The target was ATP synthase subunit delta from Nocardioidaceae.

Target sequence, possibly a single domain of the protein: MRGISAKSLVDVLAAVDAAKGKAGDLGAELFGVVSTLDGAPALRRVLTDPSTEAEAKVGLAKQVFGGQIGADTLTVLNAAVSGRWASMRDLTDGLETAGVAAEVAAADAAGELDALETELFEVERIVRSDADLRQVVSDRGIPADAKGALLASILEGKVTGATLALATQAAAARTGSFEKVLSTFGETVAARRSRLLAEVRVAYDLADAEKTRLAKALAKKYGRDVHLNIVVDPSVVGGIAVSVGDEVVDGTMSTRLEVARRRLAG

Starting nanobody, numbered sequentially along the chain like the target: QVQLVESGGGLVQPGGSLRLSCVDSRSIFIGARTNWYRQAPGKERELVAALIFPGRTKYADSVKGRFTISRDNAKNTVYLQMRDLKPEDTAVYYCNLRILGSREPDPWGQGTQVTVSS

Predicted structure:
């Protein structure tokens, strides 16, 4: 995914990150939206038409999906249909990517990220090692929902909810074979694990713009993506204290960030 | 304990037909491959037909075109429709369920006798 579609995907993923509801519901609902749009070419065409105003696309999306999805999912969907996409396919691929990101974030929040990574590998191994299962999963004549039901019947109660959701979605084989798609999802989990975690202790909560600026500054310093864990602690001397892993961030950096914050408030 | 119950066997003339049934006291579910085996006197048990997934079947060469495996999910029943029966089809017929992705063995029932008189 390149160019204008990649820019729109960034906005969609930012909306996923900003979601305050249960991330597990968000992922499943986004996969449901993808499934509906895959079966509705006329709707996809309208929602990606650059000559149609974004407000009209948002209204249409709410009319079609609003009764079936939660507010967080609708917010992500609104970001998607407000964006520009090089093709109708890029919209639905972007929404699938958002659904995967939501499931991974939910697993991370539940402390299940290690389990998710291990379980995705085990699902691939189970499918690879069983000739009947491989044959069914790879059969293009079998509907995706039937393959999903098969995997659910095998996996439910034995893996985390995120693993079941991602394995079921991989059975749709939208962006490649089941094995390729499942491997791509595993790469997303691994990338999530590789982010640096920054604990940010502040006397009063940060605005979203301040959070974005801080994450960018830390990412530049450390050469890797940084996730902020914000802790509001009125006793913090100097207004902000930042640590990445076991290291305390240089006081000069903390001071510069506090000065920038005050300028925005002013 | 869960058991498979086979029925529909009997005595039939060459060229005749029978329909075997297999009922599982558990629910038959999409993640189960269903098999029919047979064991003739003095011989080893052999796979006759398998339903791996709806619309995806396997048959032994000796029964292709004569036997049809099917499943009725509403009745939790697997069928083996046997046509153009021959004396060499005489055997005890067993059904068996295998959970896809599992290595656990399933128990065998008593089976149902099919006798084709020559």
């Amino acid at each position: 995914m390149r160019g204008i579609s990649a820019k729109s995907l960034v906005d969609v993923l930012a909306a996923v990150d900003a979601a305050k509801g249960k991330a597990g519901d968000l992922g499943a609902e986004l996969f449901g939206v993808v499934s509906t749009l895959d079966g509705a070419p006329a709707l996809r065409r309208v929602l990606t038409d650059p000559s149609t105003e974004a407000e009209a696309k948002v209204g249409l999306a709410k009319q079609v999906f609003g009764g079936q999805i939660g507010a967080d999912t609708l917010t992500v969907l609104n970001a998607a249909v407000s964006g520009r996409w090089a093709s109708m396919r890029d919209l639905t691929d972007g929404l699938e990517t958002a659904g995967v990101a939501a499931e991974v974030a939910a697993a991370d929040a539940a402390g299940e990220l290690d389990a998710l990574e291990t379980e995705l590998f085990e699902v691939e191994r189970i499918v690879r090692s069983d000739a009947d299962l491989r044959q069914v999963v790879s059969d293009r004549g079998i509907p995706a929902d039937a393959k999903g039901a098969l995997l659910a019947s095998i996996l439910e109660g034995k893996v985390t909810g995120a693993t079941l959701a991602l394995a079921t979605q991989a059975a749709a084989a939208r962006t490649g074979s089941f094995e390729k798609v499942l491997s791509t999802f595993g790469e997303t989990v691994a990338a999530r694990r590789s982010r640096l975690l920054a604990e940010v202790r502040v006397a009063y909560d940060l605005a979203d713009a301040e959070k974005t600026r801080l994450a960018k500054a830390l990412a530049k310093k450390y050469g890797r993506d940084v996730h902020l864990n914000i802790v509001v602690d009125p006793s913090v001397v100097g207004g902000i204290a930042v640590s990445v892993g076991d290291e305390v961030v240089d006081g000069t950096m903390s001071t510069r960030l506090e000065v920038a914050r005050r300028r925005l408030a002013g | 304990q869960v058991q498979l119950v086979e029925s529909g066997g009997g005595l039939v003339q060459p060229g005749g037909s029978l329909r075997l049934s297999c009922v599982d006291s558990r629910s038959i579910f999409i993640g189960a491959r269903t098999n029919w085996y047979r064991q003739a006197p003095g011989k080893e048990r052999e796979l006759v037909a398998a339903l791996i997934f709806p619309g995806r079947t396997k048959y032994a060469d000796s029964v292709k075109g004569r036997f049809t495996i099917s499943r009725d999910n509403a009745k939790n029943t697997v069928y083996l429709q046997m046509r153009d029966l021959k004396p060499e089809d005489t055997a005890v017929y067993y059904c068996n369920l295998r959970i896809l992705g599992s290595r656990e063995p399933d128990p065998w029932g008593q089976g149902t006798q099919v006798t084709v008189s020559s």

No binding measurements entered this work, and every structure and outcome described is a computational prediction.

Gly101Asn, in CDR3 of the nanobody, brought a large loss in predicted binding relative to the starting design. Gly101 had formed a backbone hydrogen bond to target Asp130, whereas the variant could not be placed on the target with confidence. The loop may have needed glycine's flexibility to make that bond in this pose, although no contacts were available to support the idea. The starting design remained the template, the best design so far and the basis for the next variant.

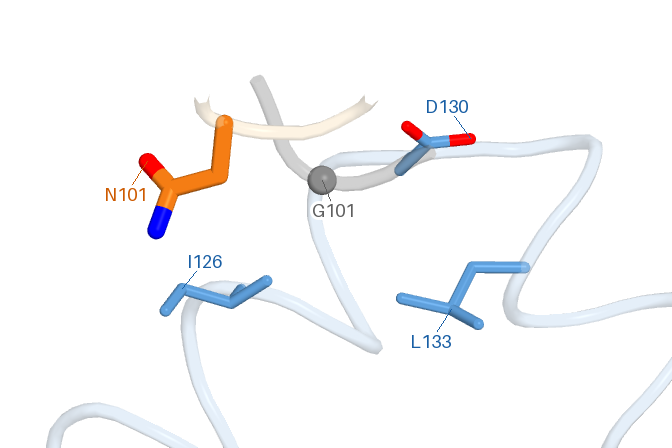
Gly101Asn laid onto the earlier design's pose near target Ile126, Asp130 and Leu133, with the old side chain in gray, the new one in orange and target residues in blue. Only one of the repeated predictions is pictured each time, with dashes for its possible hydrogen bonds; a bond that most other predictions lack is treated as absent in the text.

The Arg33Lys variant was predicted to bind better and became the template. Arg33, in CDR1, had formed a salt bridge with Asp132 on a target helix. Lysine preserved that bridge and also lay against the aspartate. Since both residues are positively charged, the gain probably came from a closer fit of the slimmer side chain.

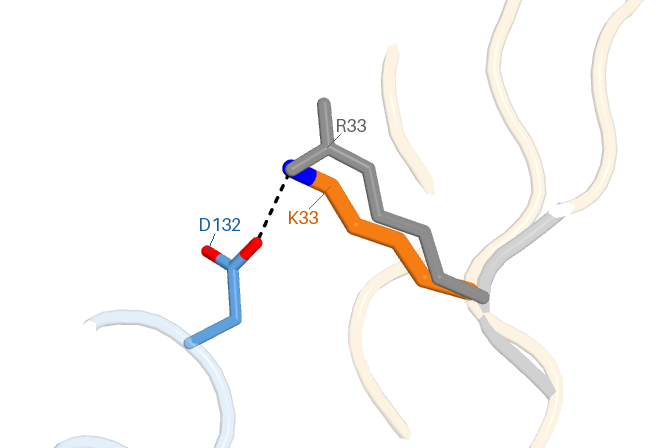
Arg33Lys beside target Asp132.

Gly55Glu + Arg56Trp + Leu100Tyr strengthened predicted binding, and all three substitutions were carried forward. In CDR2, neither glycine nor glutamate at position 55 made a lasting contact. Arg56 had paired with target Asp139 and rested on Ile142, whereas Trp56 lay across target Asp132, Gln135 and Val136. In CDR3, Leu100 had touched target Leu133 and Leu150; Tyr100 instead contacted Asp130, Leu133 and Ile154 and hydrogen-bonded to Asp130. Tyrosine, a nonpolar ring with a polar tip, plausibly suited this border between acidic and hydrophobic surface.

The pose also shifted. Binder Lys33 gained a salt bridge to target Asp130 as binder Arg98 lost its own, and binder Ile52 reached target Leu150. In CDR1, Ile30 moved from target Ala149 to Ser153, against which binder Phe29 no longer sat firmly. No single substitution could be credited with the improvement.

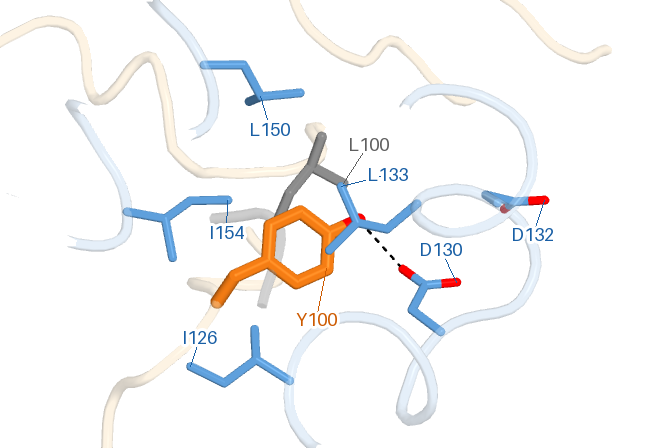
Leu100Tyr among target Asp130, Leu133, Leu150 and Ile154.

In the computational screen, Tyr100Met was predicted to weaken binding greatly, and it was discarded. Methionine contacted target Asp132, Leu133 and Leu150, giving up Ile154 and the hydrogen bond to Asp130. Binder Arg98 formed salt bridges with both aspartates and binder Gly101 regained its backbone bond to Asp130. However, Lys33 lost its bridge to Asp130, and Ile52 and Trp56 came away from Asp132. This isolated change suggested that tyrosine supported the surrounding interface in a way that a flexible nonpolar chain could not.

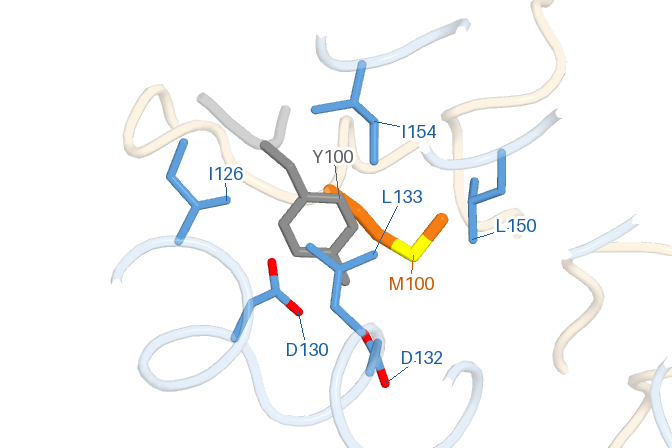
Tyr100Met with target Asp130, Asp132, Leu133, Leu150 and Ile154.

For Gly31Ala, the predicted outcome against the template was essentially neutral, so glycine was retained. The backbone hydrogen bond from this CDR1 position to target Ser153 gave way to contacts with Ser153 and Ile154, while binder Phe53 lost touch with target Ala146. The small gains and losses appeared to cancel.

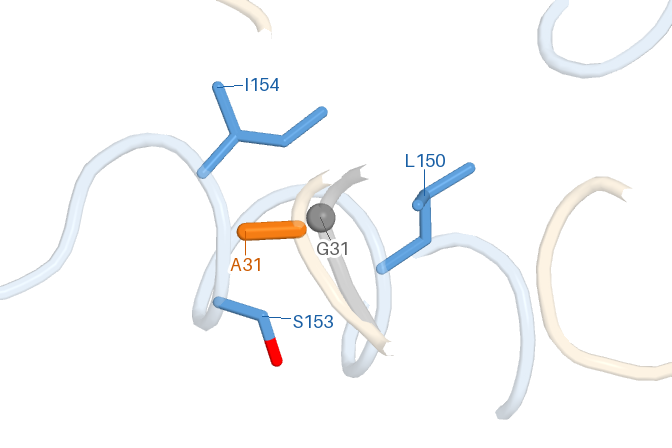
Gly31Ala next to target Ser153 and Ile154.

The Lys33Arg + Ile52Thr + Tyr100Phe variant was predicted to bind far worse and was dropped. In the template, Lys33 bridged target Asp130 and Asp132, Ile52 rested against Asp132, Val136 and Leu150, and Tyr100 hydrogen-bonded to Asp130. No reliable binding geometry emerged for the variant. Threonine offers less hydrophobic surface than isoleucine, phenylalanine lacks the hydroxyl, and arginine had already fared worse than lysine, so any of the three may have contributed.

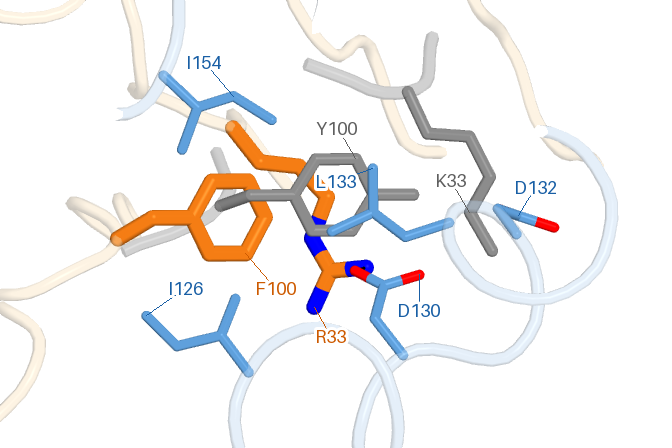
Tyr100Phe and Lys33Arg near target Asp130, Asp132, Leu133 and Ile154.

Gly31Asn + Trp56Arg + Tyr100Phe sharply weakened modelled binding, and the template stood. Asn31 touched target Ser153 without glycine's backbone hydrogen bond. Arg56 recovered the salt bridge to target Asp139 but abandoned the helical surface that tryptophan had covered. Phe100 kept tyrosine's packing partners and added target Asp132 and Leu150, yet made no hydrogen bond to Asp130. Binder Arg98 again replaced Lys33 at Asp130 and lost a hydrogen bond to target Ser129, while binder Ile52 left Leu150. The result was consistent with a role for the tyrosine hydroxyl, though it did not isolate one.

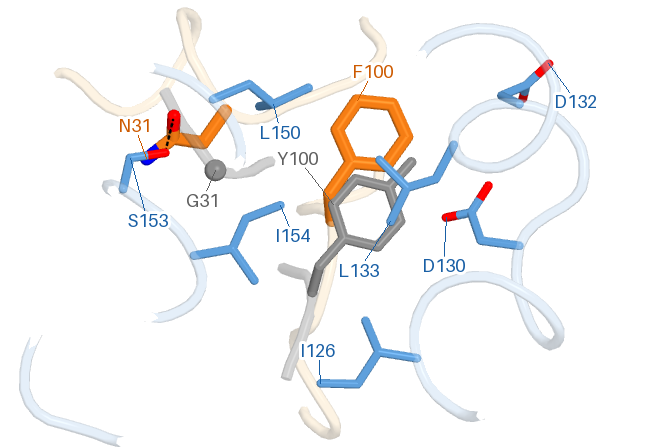
Tyr100Phe and Gly31Asn with target Asp130, Leu133, Leu150, Ser153 and Ile154.

Gly31Trp was predicted to weaken binding and was not adopted. The indole spread over target Ala149, Leu150 and Ser153, but the backbone bond to Ser153 disappeared. Binder Ile30 also lost Ser153, and Ile52 lost Leu150. Alanine had forfeited the same bond at little cost, so the likelier problem was bulk that displaced neighbouring binder residues from the helix.

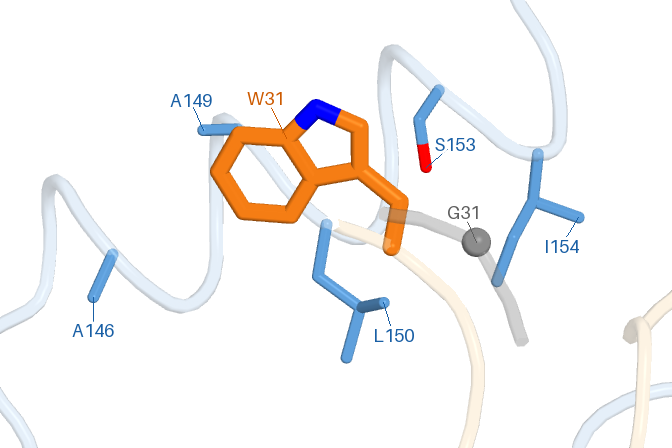
Gly31Trp against target Ala149, Leu150 and Ser153.

With the template as the point of comparison, Pro54Phe produced a large predicted loss and was rejected. Pro54, in CDR2, had rested on target Ile142 and Ala146; phenylalanine kept both and added Val136 and Leu150. Binder Phe53 exchanged target Ala146 for Leu133, and binder Tyr100 gained contact with target Ile126 and a backbone hydrogen bond to Lys158. Meanwhile, Ile52 lost Leu150 and Trp56 lost Asp132. These exchanges did not readily explain so large a decline. Proline may have held the loop in a shape that suited its neighbours.

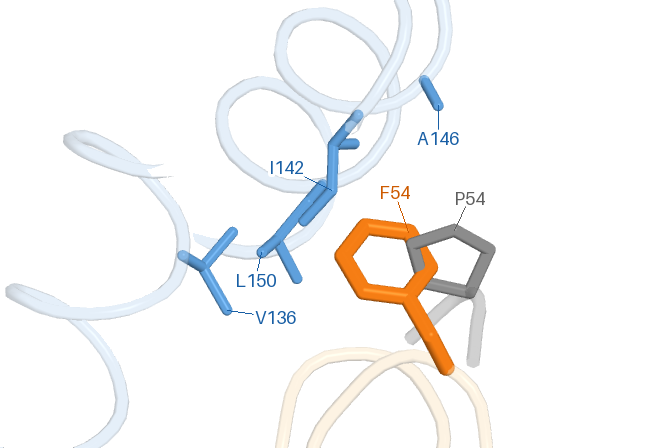
Pro54Phe among target Val136, Ile142, Ala146 and Leu150.

The Phe29Ser + Trp56Arg + Tyr100Leu variant was likewise set aside, with much poorer predicted binding. Phe29 had only grazed target Ser153, and serine made no persistent contact. Arg56 touched and hydrogen-bonded to target Gln135 but did not cover Asp132 or Val136. Leu100 settled against target Asp132, Leu133 and Leu150, as methionine had. The pose shifted, with binder Arg98 bridging both aspartates and Gly101 bonding to Asp130, while Lys33 lost Asp130 and Ile52 lost Asp132 and Leu150. Reverting positions 56 and 100 thus seemed to restore much of the earlier, less favorable arrangement.

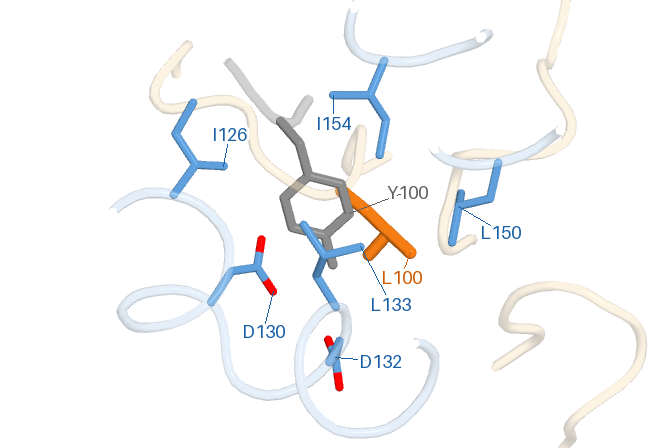
Tyr100Leu with target Asp130, Asp132, Leu133, Leu150 and Ile154.

Ile30Ser left predicted binding about the same, and the template kept isoleucine. The contact between this CDR1 residue and target Ser153 became marginal with the shorter side chain, which suggested that it had contributed little.

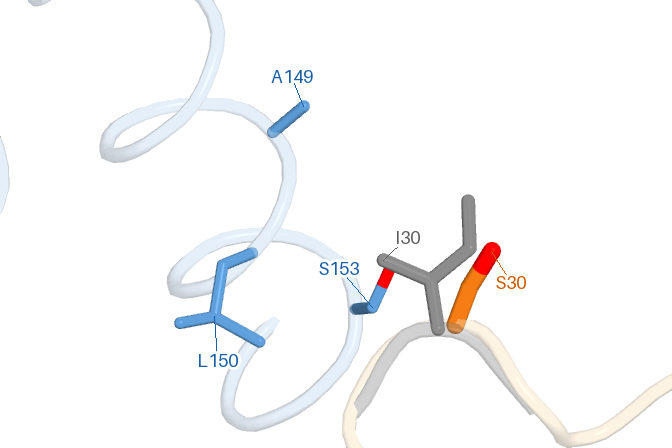
Ile30Ser near target Ala149, Leu150 and Ser153.

In the screen, Trp56Ile + Tyr100Ser + Gly101Tyr was predicted to weaken binding severely, and none of the three was kept. Gly101 had been only loosely in contact with target Ile126 and Lys158, and the variant's position on the target was too uncertain to assign new contacts. The aromatic rings at positions 56 and 100 had both been removed, and serine was probably too short to stand in for tyrosine at Asp130. The effect of Tyr101 could not be separated from these changes.

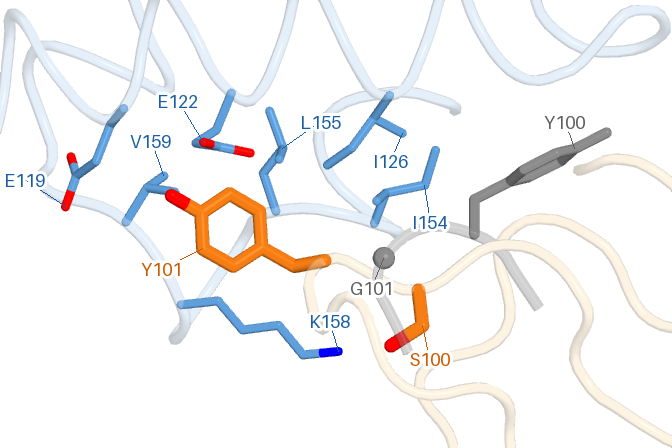
Tyr100Ser and Gly101Tyr near target Ile126, Ile154, Leu155, Lys158 and Val159.

The computed outcome for Tyr100Ile was a large loss, leaving the template unchanged. The variant had no dependable docked structure to compare with tyrosine's contacts at target Asp130, Leu133 and Ile154. Like methionine, isoleucine is hydrophobic but has neither a ring nor a hydroxyl, which reinforced the inference that hydrophobicity alone was insufficient here.

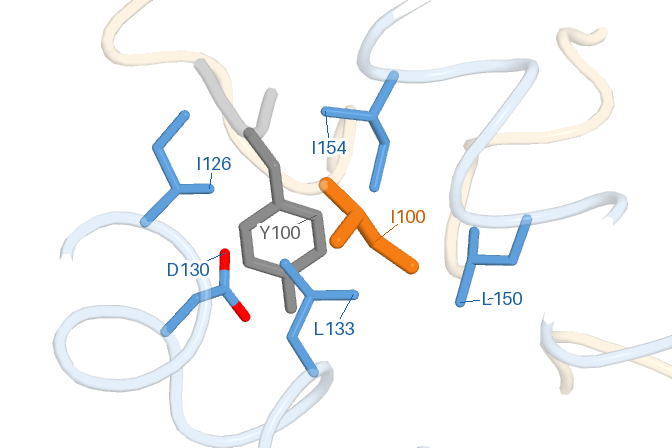
Tyr100Ile near target Asp130, Leu133 and Ile154.

The Ile28Ser + Phe53Val + Gly101Trp variant was predicted to bind better and became the template. Position 28, in CDR1, made no stable contact before or after. Phe53 had contacted target Ala146 and Leu150, whereas the smaller valine touched Ile142 and Leu150. Trp101 extended over target Ile126, Leu155, Lys158 and Val159, a largely nonpolar patch that glycine had scarcely reached. Binder Glu55 gained contact with target Ile142 and Tyr100 with Ile126, while Lys33 lost its packing against Asp132 but kept its salt bridges.

Covering the new patch was a plausible source of the gain, although the substitutions were not tested separately. The contrast with Gly101Asn may have reflected both tryptophan's greater nonpolar surface and the shifted pose, in which Gly101 no longer bonded to Asp130.

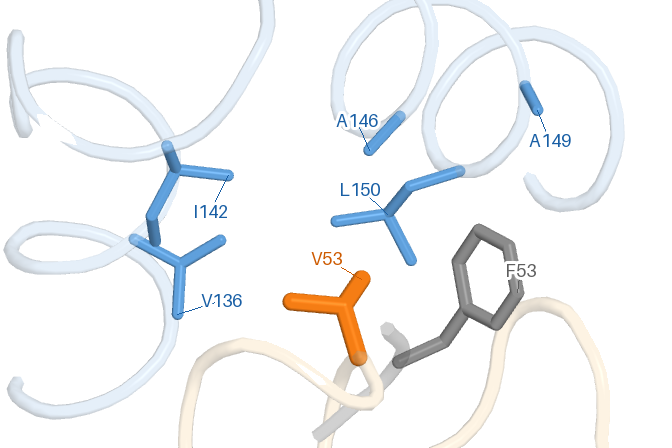
Phe53Val with target Ile142, Ala146 and Leu150.

This last template was the best design overall, with a confidently modelled interface and far better predicted binding than the starting nanobody. It carried Ile28Ser + Arg33Lys + Phe53Val + Gly55Glu + Arg56Trp + Leu100Tyr + Gly101Trp.

Final sequence: QVQLVESGGGLVQPGGSLRLSCVDSRSSFIGAKTNWYRQAPGKERELVAALIVPEWTKYADSVKGRFTISRDNAKNTVYLQMRDLKPEDTAVYYCNLRIYWSREPDPWGQGTQVTVSS

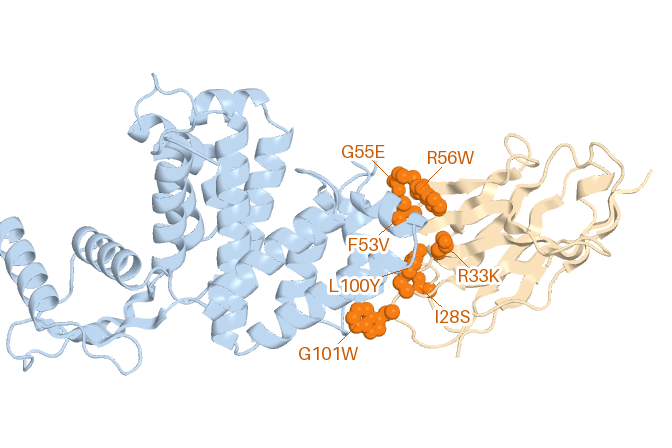
The final complex, with the target in pale blue, the nanobody in pale orange and side chains that differ from the start as orange spheres.

Taken together, the predictions favored a binder that satisfied the target's acidic pair, Asp130 and Asp132, while covering the hydrophobic surface around it. Binder Lys33 bridged both aspartates, supported by Lys58 at Asp132 and by the hydrogen bond from Arg98 to target Ser129. Position 100 favored tyrosine, which bonded to Asp130 while lying against target Ile126, Leu133 and Ile154; every variant that replaced it fared far worse. In CDR2, the favored combination placed aliphatic Ile52 and Val53 against target Leu150, Glu55 against Ile142 and Pro143, and Trp56 across Asp132, Gln135 and Val136, with a hydrogen bond to Gln135. Tryptophan at binder position 101 extended the interface to target Leu155, Lys158 and Val159, although neither tryptophan's contribution was isolated.

The predictions tolerated serine at binder position 30 and alanine at 31. They argued against tryptophan at 31, phenylalanine in place of Pro54, a purely nonpolar side chain at 100 and, in the starting pose, asparagine at 101. A larger side chain that touched more of the target was not favored when its neighbours lost their own contacts.